# Redesigning a nanobody against a mimivirus lectin domain

The target was the bulb-type lectin domain of putative lectin L633 from Acanthamoeba polyphaga mimivirus.

Target sequence: EIVSNGDNVLQQQQSLINGDFAASIQLDGNLCISNTKNQSVLWCSNSAELGQAPYFLLLRSDGNMCIQDSHNNPTWCSGVIGGQSPWKATLQSDGDLCINDYLGQELWCATR

Starting nanobody (VHH), numbered sequentially along the chain: EVQLVESGGGLVQPGGSLRLSCAASGFTLNPYGQIGWVRRAPGKGEELVARILIYNGLTYYADSVKGRFTISADISKNTAYLQMNSLRVEDTAVYYCARVRPGGRGGRLFDIWGQGTLVTVSS

Folding the sequences together gives this model.
Amino acid sequence: EIVSNGDNVLQQQQSLINGDFAASIQLDGNLCISNTKNQSVLWCSNSAELGQAPYFLLLRSDGNMCIQDSHNNPTWCSGVIGGQSPWKATLQSDGDLCINDYLGQELWCATR
Amino acid sequence: EVQLVESGGGLVQPGGSLRLSCAASGFTLNPYGQIGWVRRAPGKGEELVARILIYNGLTYYADSVKGRFTISADISKNTAYLQMNSLRVEDTAVYYCARVRPGGRGGRLFDIWGQGTLVTVSS
Repeated sequence: EIVSNGDNVLQQQQSLINGDFAASIQLDGNLCISNTKNQSVLWCSNSAELGQAPYFLLLRSDGNMCIQDSHNNPTWCSGVIGGQSPWKATLQSDGDLCINDYLGQELWCATR
Repeated sequence: EVQLVESGGGLVQPGGSLRLSCAASGFTLNPYGQIGWVRRAPGKGEELVARILIYNGLTYYADSVKGRFTISADISKNTAYLQMNSLRVEDTAVYYCARVRPGGRGGRLFDIWGQGTLVTVSS
């Protein structure tokens, strides 16, 4: 998980892992969720090749999760608005990546 | 009804220019969204020509068109454009505009497609 008031960054070489699922930023800047057993791709941000490498995923202090390029330009954002600080981005055991606020309210999920 | 409608195709000589337009109706172009242009030529598969992130103007271009084509968007007119300069015979294709899914199951890149506009480059 990543947390807006703590470890709020997923670097390009890092992954969120839960069970058979991984979420990571590919070399081309695309954020994808995959099944590690069969290499199938469940979801991608569709932001590949925008901006300049390297990229990182930032869970901002306003709850909006964005991919940033090497010049700190956003290349994709979740679009989360609202909720209460801090926010948490969690790769769930079903392979969905979700953003929850302090109260546990689910504000955004990649596959939903 | 949600649509993308292309215009501006036609017949042009090698070295010429065309400007394609892609008007959105039934929805507003999202500042955090992307529009792309895809072309399909006889005997070739689909080629992603260009994409633009509307928010900040970041672009992608296929190597085959870099330096010759320019993608742009005007959110106030709910329209994206592809300026095609220095056209070559191999640019002949049906050109489609498409909205990039803001994220998607199964890795499909586009969720809304236009009907296409034919560009023919011939002397």

All structures and effects on binding described here were computed, and none has been tested by experiment.

## 1. L109T

In the starting nanobody, Leu109 of CDR3 rested against the target's Asn46. Changing it to threonine was predicted to be strongly deleterious. The variant could not be placed reliably on the target, so its contacts were unknown. A shorter, more polar side chain may have supported the loop less well.

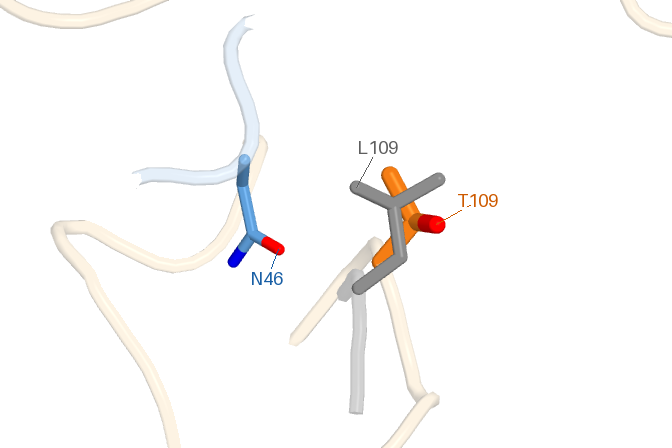
The L109T change beside target Asn46, with the old side chain in gray, the new one in orange and the target in blue. In every panel, a dashed line is a polar contact in that particular model; the description keeps to bonds found in a majority of the models.

## 2. G104V

Valine replaced Gly104, a CDR3 residue whose backbone was hydrogen-bonded to that of target Cys44. This change was expected to hurt binding severely. No dependable model of the complex emerged, but a branched side chain might have restricted a backbone shape that glycine adopts easily.

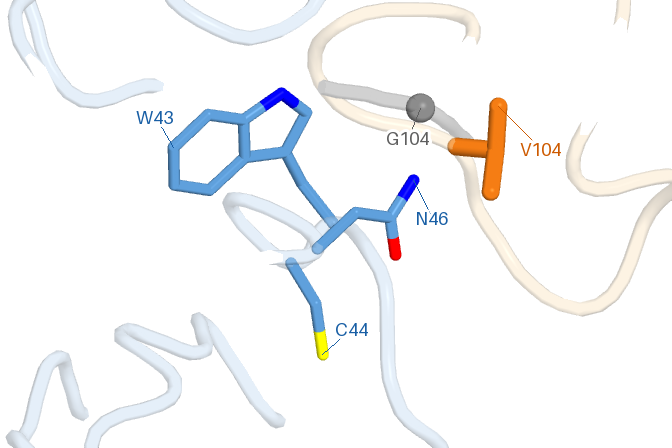
The G104V change with target Trp43, Cys44 and Asn46.

## 3. L53F

Leu53 in CDR2, which lay against target Thr75, was changed to phenylalanine. The modelled interface improved, and this variant became the parent sequence. Phe53 kept the contact with Thr75 and also reached the target's Pro74 and Trp76. Its broad, nonpolar ring probably covered this stretch more fully than leucine could.

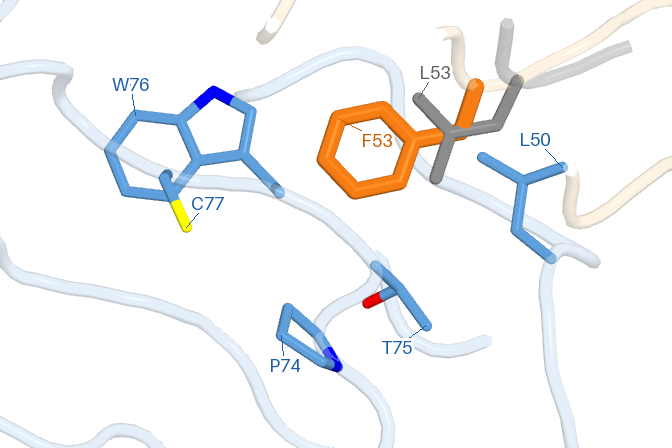
The L53F change with target Leu50 and Pro74 through Cys77.

## 4. Y55F

The ring of Tyr55 in CDR2 sat against target Pro74, and the change to phenylalanine removed only its hydroxyl. The result was computed to be probably unfavorable, and tyrosine was kept. Phe55 still met Pro74, so the contacts did not explain the possible loss.

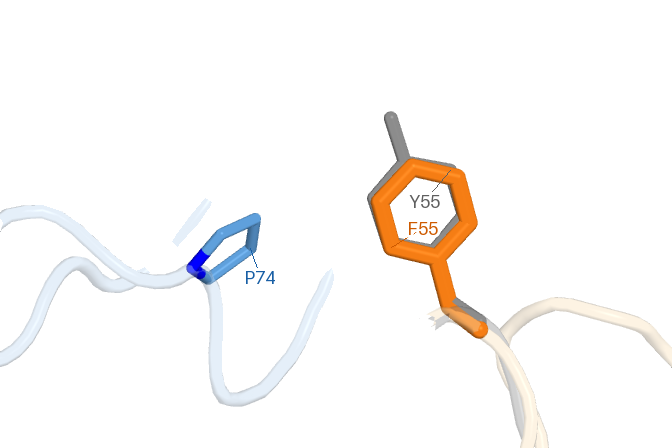
The Y55F change beside target Pro74.

## 5. G104F

This variant put phenylalanine in place of the binder's Gly104, the backbone partner of target Cys44. It was predicted to bind more weakly than the parent sequence.

Phe104 preserved the hydrogen bond and packed against target Val41 and Cys44. The binder's Val100 also met target Asn46, and its Arg105 bonded to the target backbone at Ala110 and Thr111. However, binder Gln34 and Tyr60 lost their packing with target Leu50 and Glu49, respectively. Making room for the ring may have cost more than the added contacts returned.

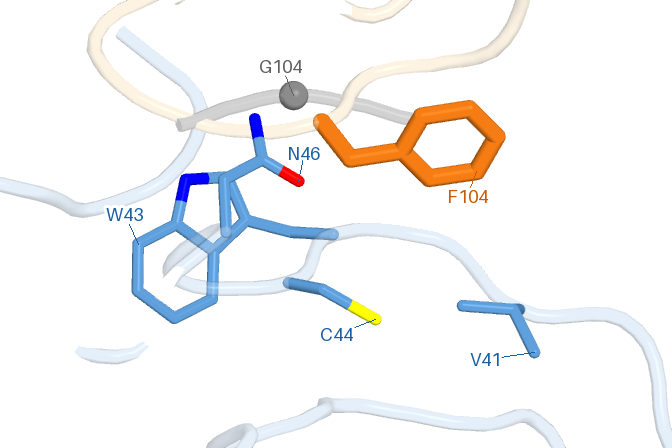
The G104F change with target Val41, Trp43, Cys44 and Asn46.

## 6. T59V

Thr59 in CDR2 only grazed target Leu50 and was exchanged for valine, which has a similar shape but no hydroxyl. The modelled interface deteriorated. Val59 remained just as peripheral, while the binder's Leu58 gained contact with target Gly51 and Asn73 and its Tyr55 parted from target Pro74. The penalty may therefore have come indirectly, through a shift in CDR2.

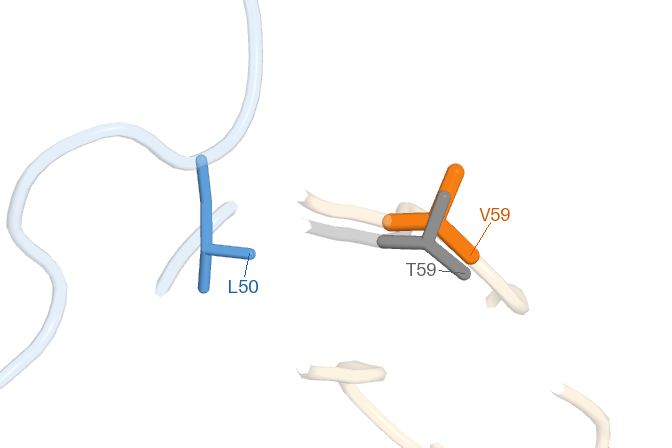
The T59V change beside target Leu50.

## 7. G104I

Isoleucine was substituted for the binder's Gly104, where the main chain paired with target Cys44. The change was computed to be highly unfavorable. The backbone bond nevertheless survived, Ile104 and binder Val100 packed against target Asn46, and binder Leu58 reached target Asn73. These contacts did not account for the loss. Like valine, isoleucine branches at the β-carbon, which suggested strain in the loop.

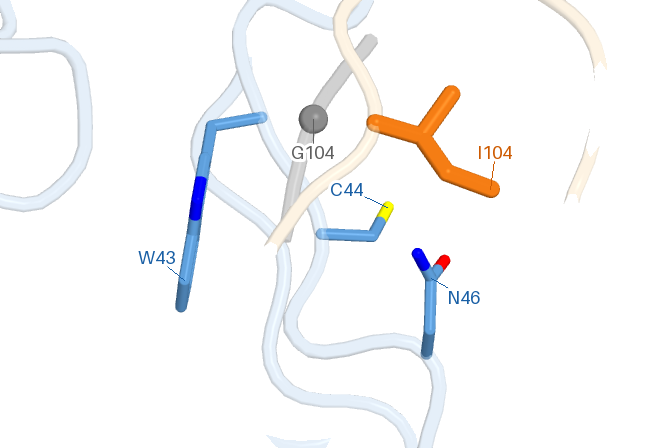
The G104I change with target Trp43, Cys44 and Asn46.

## 8. G104M

The same glycine, bonded through its backbone to target Cys44, was next changed to methionine. Weaker binding was predicted, and Gly104 stayed in the parent sequence.

Met104 retained the bond and lay against target Cys44 and Asn46. Binder Val100 gained contact with Asn46 too, but binder Gln34 lost its packing with target Leu50. Every replacement tried here was unfavorable in the models, the β-branched ones most of all, so the loop probably depended on glycine's small size and backbone freedom.

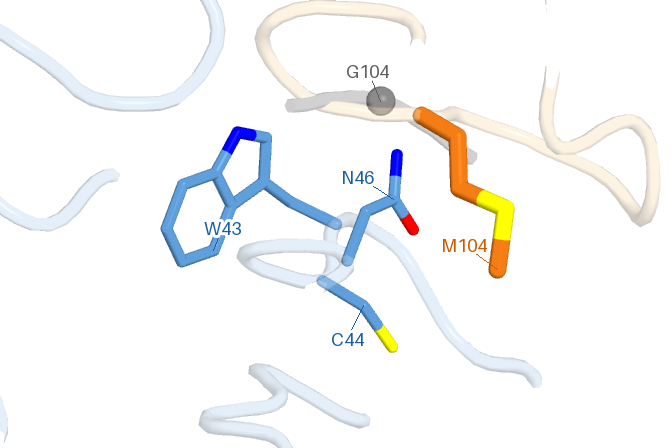
The G104M change with target Trp43, Cys44 and Asn46.

## 9. P102N

In the parent sequence, Pro102 of CDR3 made only glancing contact with target Ser45 and Trp76. Its replacement by asparagine was predicted to be beneficial and was carried forward with L53F.

Asn102 formed hydrogen bonds to target Trp76 and the backbone of Cys77. The neighboring binder residue, Gly103, gained a main-chain bond with target Ser45, and binder Leu58 settled against target Gly51. The amide probably supplied polar groups that proline lacked, while removal of the ring may have let the loop align with the target's backbone.

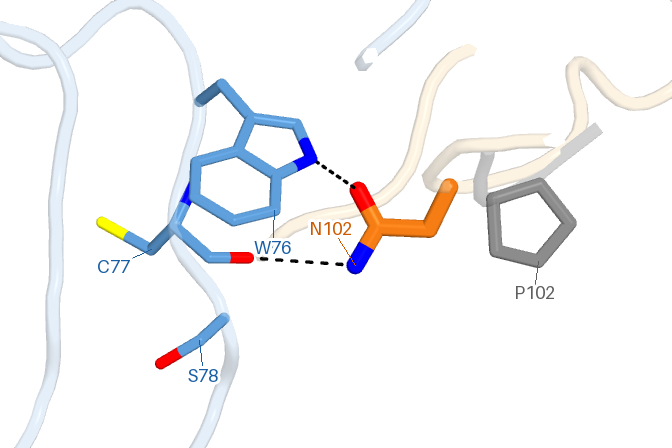
The P102N change with target Trp76, Cys77 and Ser78.

## 10. Q34V

Gln34 in CDR1, hydrogen-bonded to the backbone of target Asn46, was changed to valine. This was expected to hurt binding. Val34 could not make that bond and merely brushed target Leu50. Elsewhere, binder Arg51 gained a salt bridge with target Glu49, and binder Leu58 traded target Gly51 for Asn73. Apparently neither made up for losing the long, polar side chain.

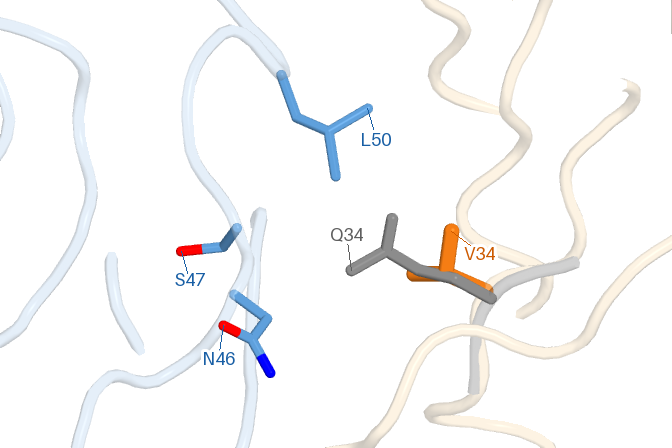
The Q34V change with target Asn46, Ser47 and Leu50.

## 11. L58E

Glutamate replaced Leu58 of CDR2, which had rested on target Gly51. The modelled interface deteriorated sharply.

Glu58 packed against target Leu50 and bonded to the backbone of Gly51, but the surrounding contacts were rearranged. The hydrogen bonds from binder Tyr32 to target Asn64 and from binder Arg51 to the backbone of target Ala48 disappeared. Binder Phe53 exchanged target Pro74 for Leu50, while binder Tyr32 and Tyr55 picked up target Pro74 and Asn73, respectively. A charge was probably costly to accommodate where leucine had packed.

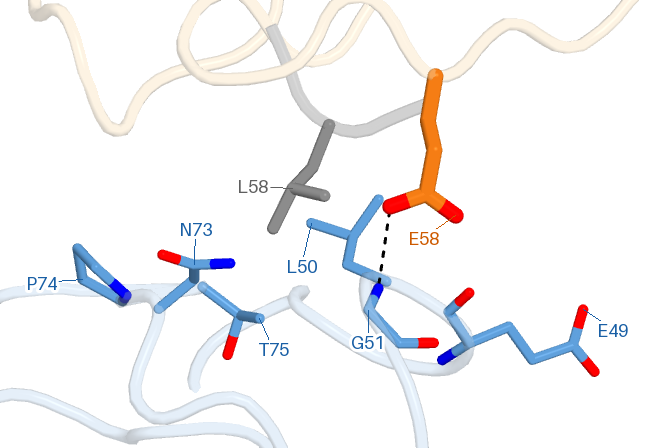
The L58E change with target Glu49 through Gly51 and Asn73 through Thr75.

## 12. G103F

Gly103 in CDR3 shared a main-chain hydrogen bond with target Ser45. Changing it to phenylalanine was predicted to be neutral, and the parent sequence was retained.

Phe103 only skimmed target Trp43, Ala110 and Arg112. Binder Gly104 switched its backbone bond from target Cys44 to Ala110, binder Arg105 bonded to the backbone of target Asp94, and binder Val100 met target Asn46. Meanwhile, the binder's Tyr32 and Asn102 lost their respective bonds to target Asn64 and Trp76. Gains and losses in this altered arrangement seemed to cancel.

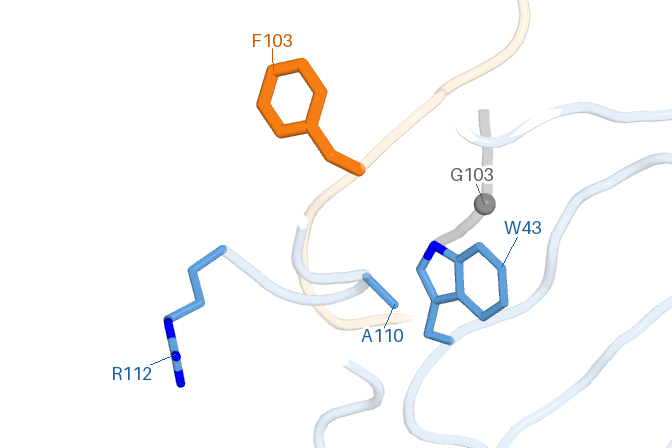
The G103F change with target Trp43, Ala110 and Arg112, showing the old binder superimposed on the new pose.

## 13. G106P

Proline was introduced at Gly106, a CDR3 residue that scarcely reached target Leu42. The variant was predicted to bind more tightly and became the parent sequence. Pro106 packed against target Val41, a suitable partner for its nonpolar ring. Because proline restricts the backbone, it may also have held the loop near its bound shape.

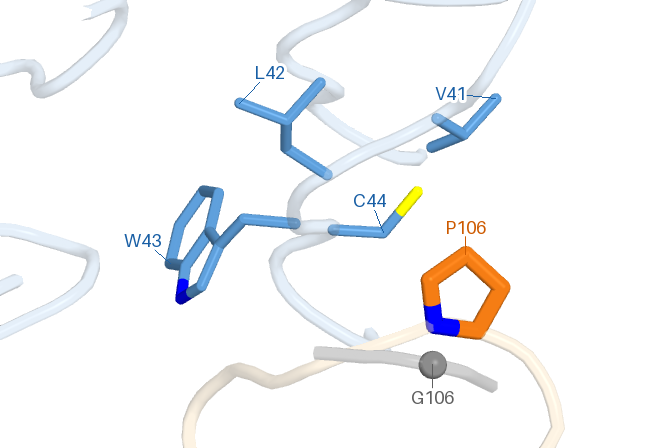
The G106P change with target Val41 through Cys44.

## 14. F53Y

The binder's Phe53 covered target Pro74, Thr75 and Trp76, and the change to tyrosine added a hydroxyl to its ring. This was computed to be unfavorable. Tyr53 touched the same residues, but binder Tyr32 lost its packing against target Cys77. The hydroxyl may have been poorly accommodated and disturbed its neighbors.

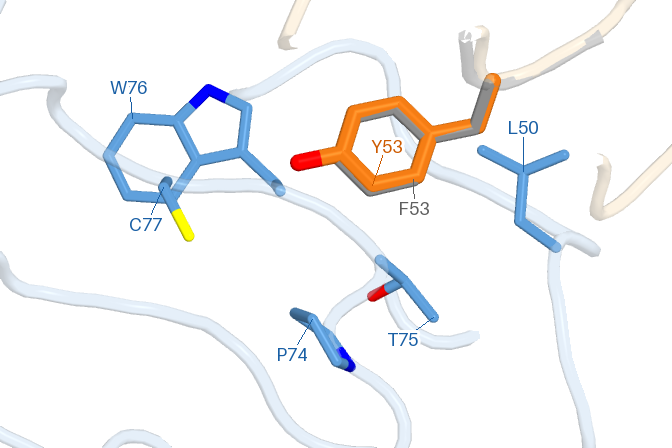
The F53Y change with target Leu50 and Pro74 through Cys77.

## 15. R105Y

Arg105 in CDR3, in faint contact with target Leu42, was changed to tyrosine. The modelled interface was essentially no better or worse, so arginine remained. Tyr105 only grazed target Val41 and Leu42, suggesting that neither side chain contributed much.

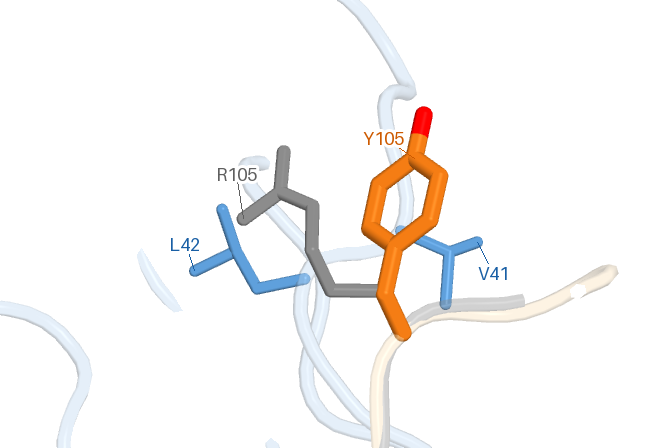
The R105Y change with target Val41 and Leu42.

## 16. P106S

Serine replaced the binder's Pro106, which lay against target Val41. The change was predicted to be deleterious. Ser106 still contacted Val41, but binder Asn102 lost its bond to the backbone of target Cys77. This supported the idea that proline helped by shaping CDR3, which the more flexible serine and glycine would do less well.

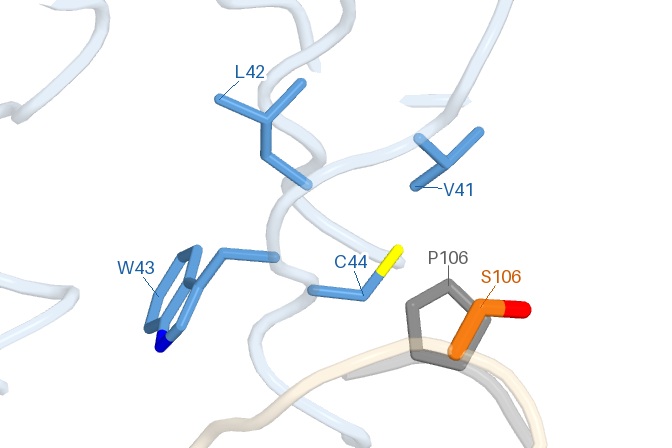
The P106S change with target Val41 through Cys44.

## 17. F53S

The binder's Phe53, spanning target Pro74 to Trp76, was reduced to serine. The variant was predicted to bind much more weakly. Ser53 was left with only a marginal contact to target Leu50, and binder Tyr55 came away from target Pro74. Removing the ring probably both uncovered this patch and loosened the adjacent packing.

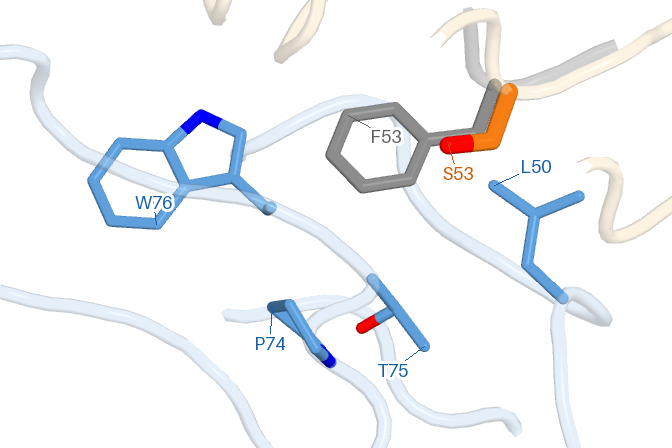
The F53S change with target Leu50, Pro74, Thr75 and Trp76.

## 18. F53L

This variant restored the original leucine in place of binder Phe53, whose ring lay along target Pro74, Thr75 and Trp76. The reversion was expected to hurt, and phenylalanine was kept. Leu53 reached only Thr75. Binder Leu58 now touched that residue too, while binder Tyr32 lost contact with target Cys77. As in the starting sequence, leucine appeared too small to cover the whole patch.

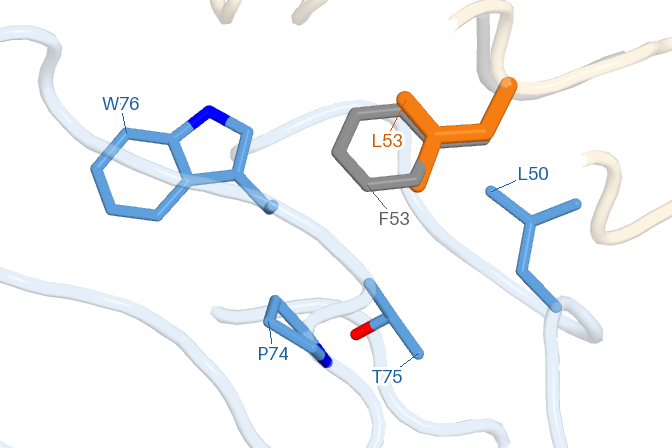
The F53L change with target Leu50, Pro74, Thr75 and Trp76.

## The final design and what the target favors

The best design carried L53F, P102N and G106P. It was predicted to bind much more tightly than the starting nanobody, and its interface was modelled with confidence.

Final sequence: EVQLVESGGGLVQPGGSLRLSCAASGFTLNPYGQIGWVRRAPGKGEELVARIFIYNGLTYYADSVKGRFTISADISKNTAYLQMNSLRVEDTAVYYCARVRNGGRPGRLFDIWGQGTLVTVSS

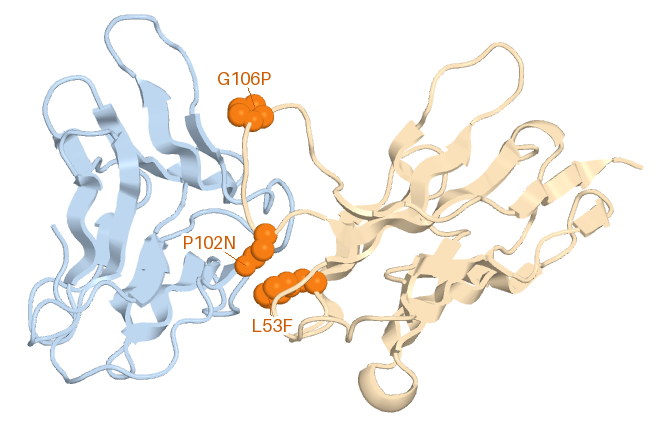
The final complex, with the target in pale blue, the binder in pale orange and the side chains that differ from the start as orange spheres.

The predictions favor a binder that covers the target's Pro74 to Trp76 with a nonpolar aromatic ring. Phenylalanine at position 53 served better than leucine or tyrosine, and far better than serine. Around it, the models favor leucine over glutamate at 58, threonine over valine at 59 and, less certainly, tyrosine over phenylalanine at 55.

They also favor hydrogen bonds to the target's exposed backbone. The binder's Gln34 and Asn102 supplied amides to target Asn46 and Cys77, and each fared better than the nonpolar alternative tried. Binder Arg51 and Asn56 bonded to the backbone at target Ala48 and Pro74, binder Tyr32 bonded to target Asn64, and binder Tyr60 rested on target Glu49, although these positions were never varied.

In CDR3, the backbone of Arg101, Gly103 and Gly104 followed target Asn46, Ser45 and Cys44. Here the predictions favor glycine at 104, proline at 106 beside target Val41, and leucine at 109 against target Asn46, while positions 103 and 105 each tolerated an aromatic residue without benefit. The changes they argue against most strongly are a β-branched residue at 104, a small polar residue at 53 or 109, and a negative charge at 58.